Designing an antibody against a BolA family regulator

A lysine on a target loop, just ahead of a helix, meets glutamates from both chains of the starting antibody. The target is a BolA family transcriptional regulator from Gammaproteobacteria, and the binder is an antibody Fv.

Target sequence: MINNSTIKEILGHRFKDAQIEVSGSESKFEARIISSEFESLKTIDRHKLVYQSLDSYIKSGEIHAISLKTLTPNEVS

Starting design: VH: QVQLVQSGAEVKKPGASVKVSCKASGYTSTIPDIHWVRQAPGQGLEWMGEIEEPEGEINYNEKFNTRVTMTRDTSTSTVYMELSSLRSEDTAVYYCVLDFLTPNESVFDYWGQGTTVTVSS VL: DIQLTQSPSFLSASVGDRVTITCSASTSSVALEWYQQKPGKAPKLLIYTISMLLSGVPSRFSGSGSGTEFTLTISSLQPEDFATYYCHQSYKYTETFGQGTKLEIK

All structures here are computed, and each change in binding comes from how a structure prediction model rates the variant's interface, with nothing measured. Each round makes one substitution in the parent sequence, the best design so far. Antibody residues are always labelled heavy or light and are numbered sequentially along each chain, without a standard antibody scheme. Unlabelled residues, such as that lysine, K42, belong to the target.

Round 1. What does heavy P103Y do in CDR-H3?

Prediction: Computed binding is about the same, and the parent sequence stays. The proline makes a backbone hydrogen bond with I66 on a target strand. Tyrosine gives this up and rests against A65, while heavy E105 loses contact with I58. The new packing may offset the losses.

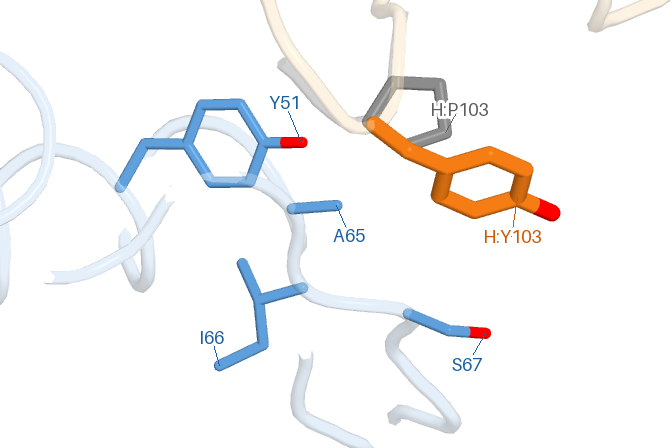
Heavy P103Y near Y51, A65, I66 and S67, with the old side chain gray, the new one orange and target residues blue. Only one of the repeated predictions is pictured each time, with dashes for its possible hydrogen bonds; a bond that most other predictions lack is treated as absent in the text.

Round 2. How does light E33Q in CDR-L1 fare?

Prediction: Predicted binding is far weaker, so the glutamate stays. It lies close to D45, and neutralizing it might seem to relieve a repulsion. Yet the variant cannot be placed on the target with confidence, leaving no contacts to explain the drop. The acid may matter because K48 is also nearby.

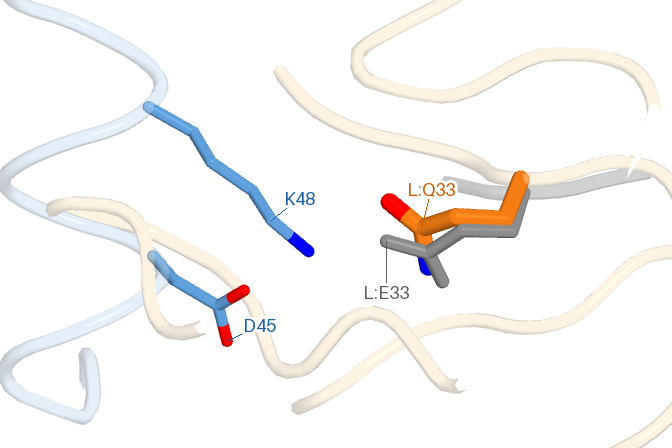
Light E33Q laid onto the earlier design's pose, with D45 and K48.

Round 3. What follows from light S51R in CDR-L2?

Prediction: Computed binding goes down, and serine is retained. Serine hydrogen-bonds to Q52 on the helix, whereas arginine lies against that residue and bonds to its backbone. Heavy V107 gains contact with K48, but heavy E52 loses its bond to the T43 backbone and light A31 leaves D45. The long side chain may shift the antibody's seating.

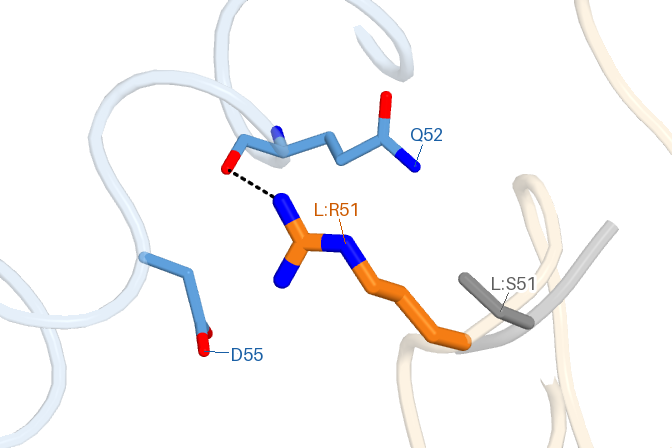
Light S51R beside Q52 and D55.

Round 4. What about light T49Y, in the same loop?

Prediction: Predicted affinity is much lower, and the substitution is dropped. A backbone hydrogen bond to Q52 gives way to tyrosine packing on L49 and Q52. Heavy P103 and light E33 gain contacts, but light V30 leaves L49, heavy E105 leaves I58, and the bond from heavy E52 to T43 breaks. Such scattered changes suggest that the ring forces a poorer fit.

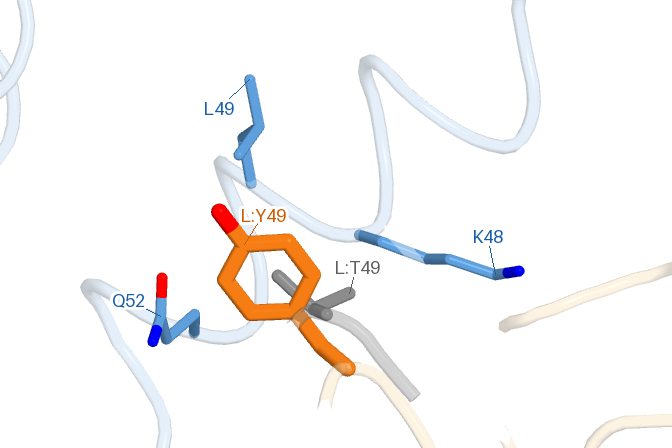
Light T49Y with K48, L49 and Q52.

Round 5. How does heavy D99E in CDR-H3 affect binding?

Prediction: It is predicted to boost binding and joins the parent sequence. Aspartate forms a salt bridge with K48. Glutamate keeps that bridge and also packs on I44, one helical turn away. Its extra methylene probably lets one side chain serve both a charged and a hydrophobic neighbor.

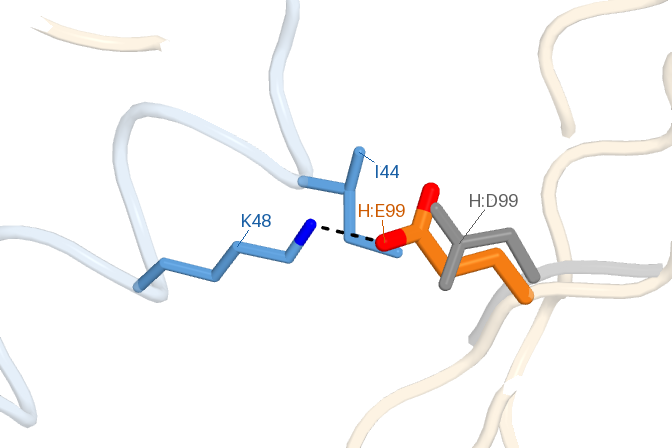
Heavy D99E next to I44 and K48.

Round 6. What happens with heavy T102I, further along CDR-H3?

Prediction: Predicted binding is weaker, so threonine remains. Its backbone hydrogen-bonds to Y51, which the isoleucine only grazes. Light V30 gains contact with L41, but heavy E99 comes near the like-charged D45, and a salt bridge that the parent forms between heavy D33 and K42 is lost. The larger, nonpolar side chain may alter how the loop lies.

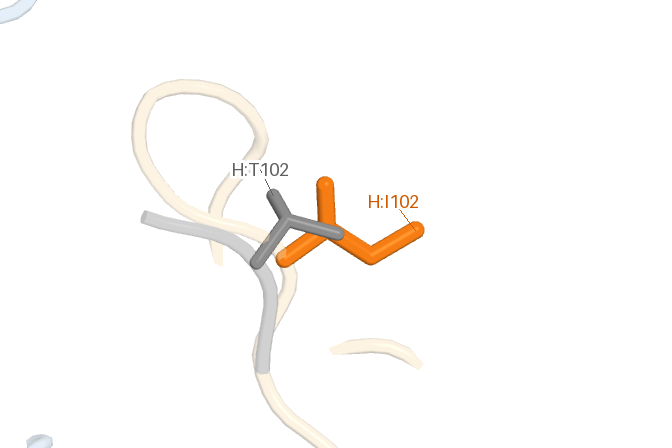
Heavy T102I, with no target residue close enough to be drawn.

Round 7. What is the effect of light Y48L, in the framework?

Prediction: Computed binding goes down, and the parent sequence is unchanged. Both side chains pack on K48, and light T49 joins them in the variant. Farther off, heavy D33 and heavy H35 lose their polar contacts with K42, as does heavy E52 with T43. The broad ring may help orient the two chains on the helix.

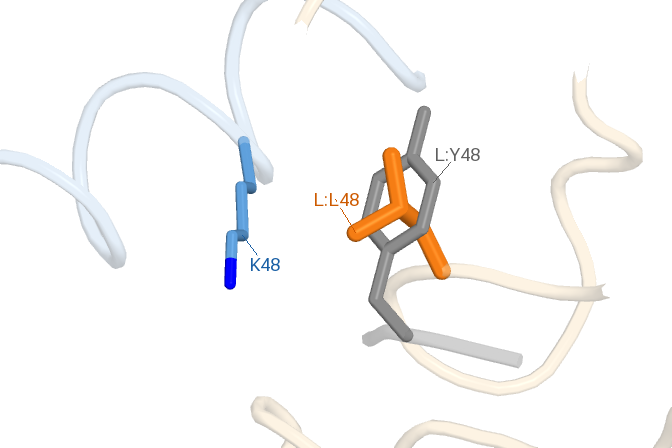
Light Y48L alongside K48.

Round 8. How does heavy P54A in CDR-H2 compare?

Prediction: Predicted affinity holds about level, and proline stays. Neither residue touches the target consistently, which probably accounts for the tolerance. The backbone bond from light T49 to Q52 disappears at no evident cost.

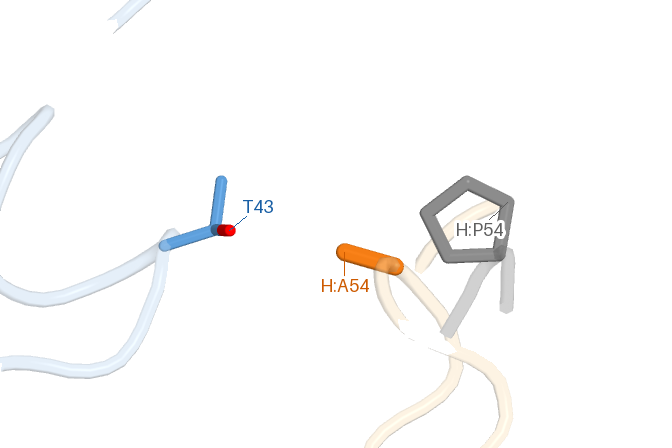
Heavy P54A in the vicinity of T43.

Round 9. What does light Y91W do in CDR-L3?

Prediction: Computed binding hardly moves, so tyrosine is kept. In the current parent it rests on S40. Tryptophan covers both S40 and L41, and light V30 also reaches L41. This target loop seems to have room for a larger ring without rewarding it.

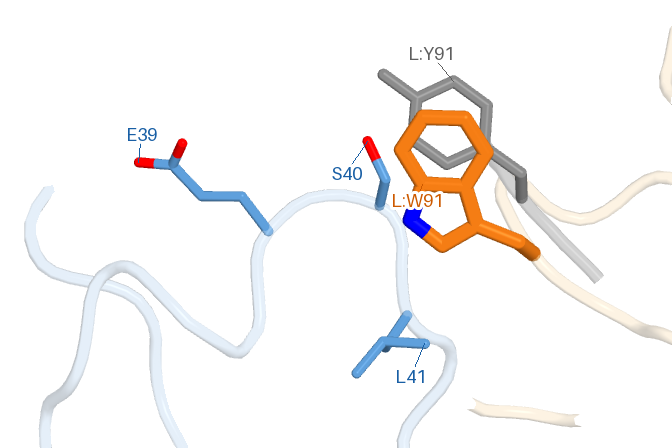
Light Y91W with E39, S40 and L41.

Round 10. What comes of heavy E99I in CDR-H3?

Prediction: It is predicted to diminish binding, and glutamate stays. Isoleucine still packs on I44 but cannot form the salt bridge to K48, and heavy H35 loses its hydrogen bond to K42. Aspartate offers the bridge, isoleucine the packing and glutamate both, which likely explains why glutamate leads the three.

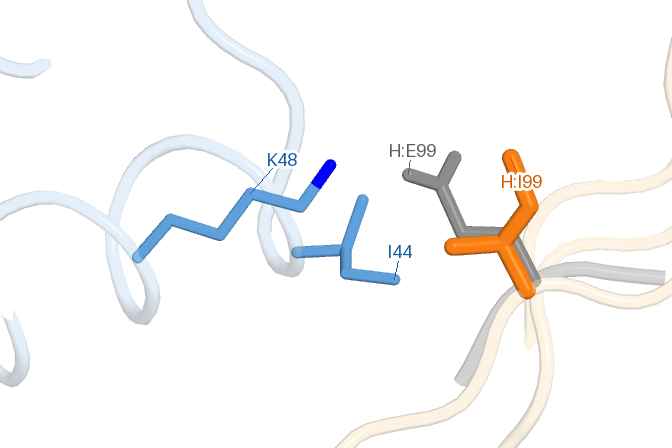
Heavy E99I next to I44 and K48.

Round 11. How does heavy L101G fare in that loop?

Prediction: Predicted affinity is lower, so leucine is retained. It sits against I44, H47, K48 and Y51, a patch spanning two turns of the helix. Glycine offers only a backbone hydrogen bond to Y51, while heavy E52, heavy T102 and light T49 each lose a hydrogen bond. Leaving the patch unfilled probably loosens the wider interface.

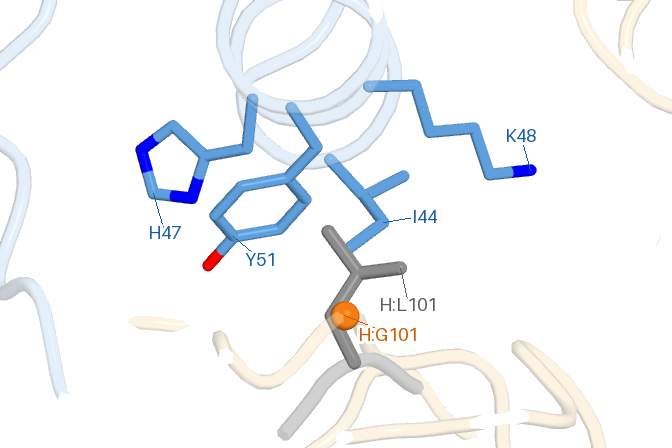
Heavy L101G facing I44, H47, K48 and Y51.

Round 12. What follows from light K92N in CDR-L3?

Prediction: Computed binding goes up, and asparagine enters the parent sequence. The backbone hydrogen bond with S40 survives, the lysine's packing on S40 goes, and heavy D33 now packs on K42. These small changes do not clearly explain the gain. Removing a positive charge near the loop that bears K42 may help.

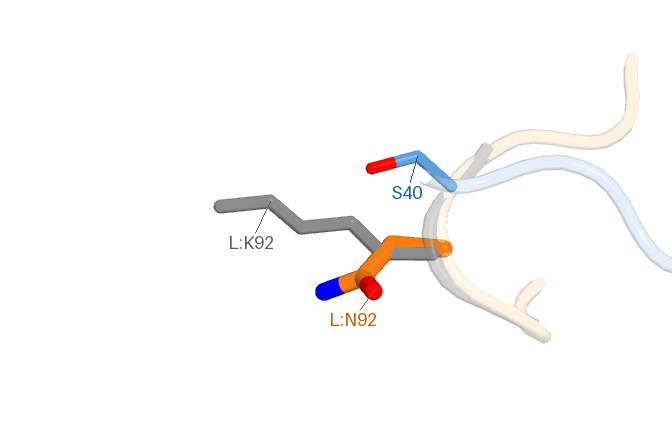
Light K92N beside S40.

Round 13. What about light S51T in CDR-L2?

Prediction: Predicted binding is essentially unchanged, and serine stays. In this parent the serine only brushes Q52, while threonine hydrogen-bonds to it, so that bond appears to add little. Taken with the arginine result, this suggests that the position suits small polar side chains.

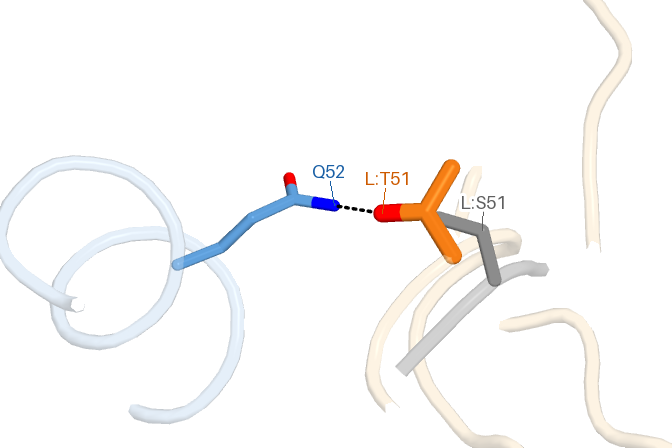
Light S51T beside Q52.

Round 14. How does light Y93F in CDR-L3 affect binding?

Prediction: There is no clear change in computed binding, and tyrosine remains. Both rings lie against K42, and the other contacts hold. The hydroxyl seems dispensable, as expected if the ring's role is to cover the lysine's hydrocarbon stem.

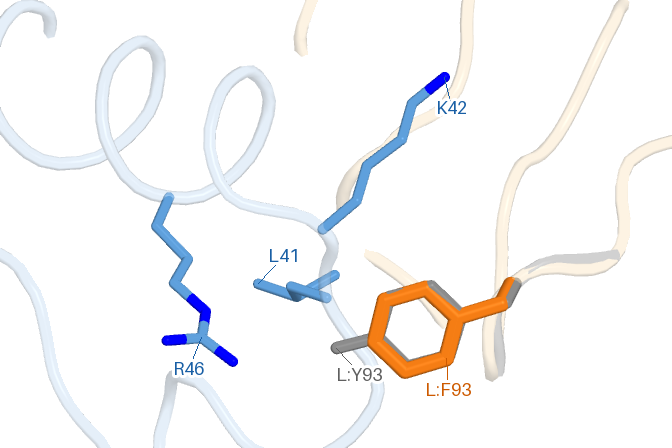
Light Y93F with L41, K42 and R46.

Round 15. What happens with heavy D33Y in CDR-H1?

Prediction: Predicted affinity is much the same, so aspartate is kept. Tyrosine preserves the packing on K42 and I44 but gives up the salt bridge to K42. The parent's contact between heavy P103 and A65 also goes, as does its bridge from light E33 to K48. With other acids around K42, this one may be replaceable.

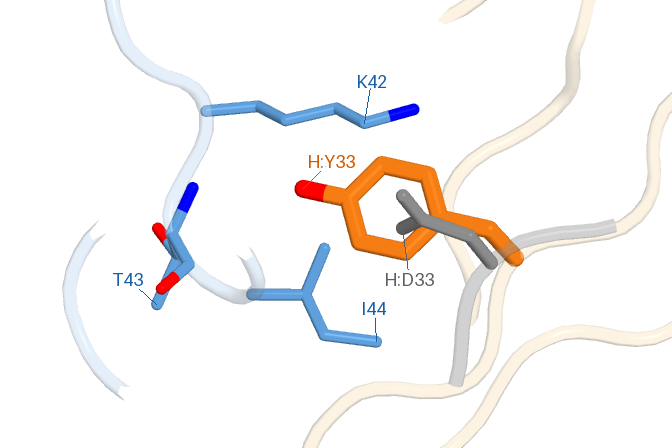
Heavy D33Y near K42, T43 and I44.

Round 16. What does heavy L101F do in CDR-H3?

Prediction: Predicted binding is weaker, and leucine stays. Phenylalanine still touches I44, H47 and Y51 but misses K48, and heavy P103 comes away from A65. Since glycine also falls short, the patch seems to select for shape, with branched leucine fitting better than a flat ring or no side chain.

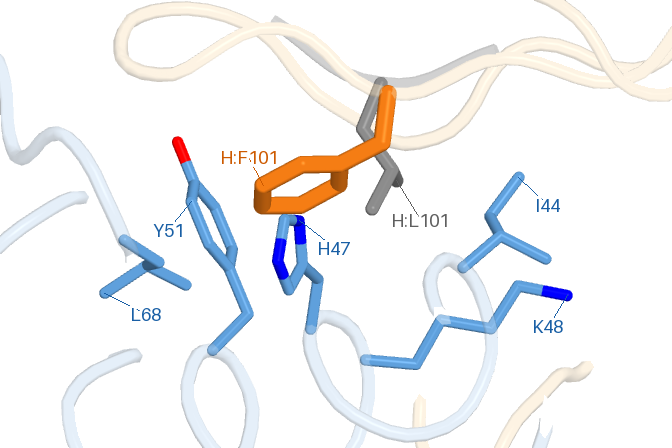
Heavy L101F among I44, H47, K48, Y51 and L68.

The best design overall carries heavy D99E and light K92N. Its predicted binding is far stronger than that of the starting design, and its interface is modelled with confidence.

Final design: VH: QVQLVQSGAEVKKPGASVKVSCKASGYTSTIPDIHWVRQAPGQGLEWMGEIEEPEGEINYNEKFNTRVTMTRDTSTSTVYMELSSLRSEDTAVYYCVLEFLTPNESVFDYWGQGTTVTVSS VL: DIQLTQSPSFLSASVGDRVTITCSASTSSVALEWYQQKPGKAPKLLIYTISMLLSGVPSRFSGSGSGTEFTLTISSLQPEDFATYYCHQSYNYTETFGQGTKLEIK

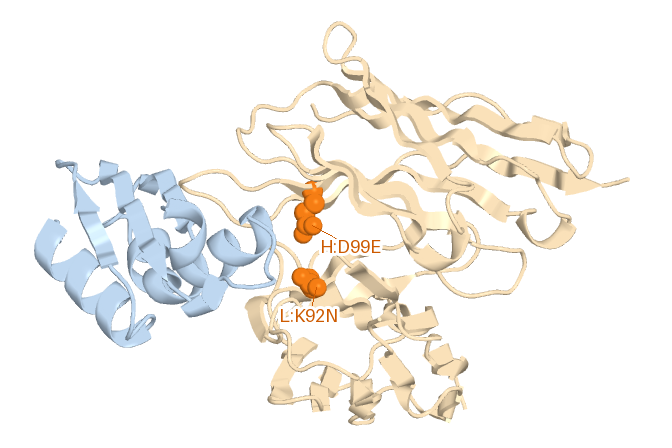
The whole final complex, with the target pale blue, the antibody pale orange and the side chains that differ from the start as orange spheres.

On the target's helix, the predictions favor leucine at heavy 101, filling the patch of I44, H47, K48 and Y51, and glutamate at heavy 99, reaching both I44 and K48. They also favor the ring of light Y48 against K48, threonine at heavy 102, and the acid of light E33, which bridges to K48 in the final model despite lying near D45.

On the target's loop, K42 is held by heavy D33, heavy E50 and light E95, though the first can become tyrosine without predicted loss. Either tyrosine or phenylalanine at light 93 can cover this lysine. Beside S40, asparagine is preferred to lysine at light 92, and light 91 accepts tyrosine or tryptophan.

The predictions argue against removing the charge at heavy 99 or light 33, trading heavy L101 for glycine or phenylalanine, and putting bulky residues at light 49 or light 51, where small polar side chains do better opposite Q52.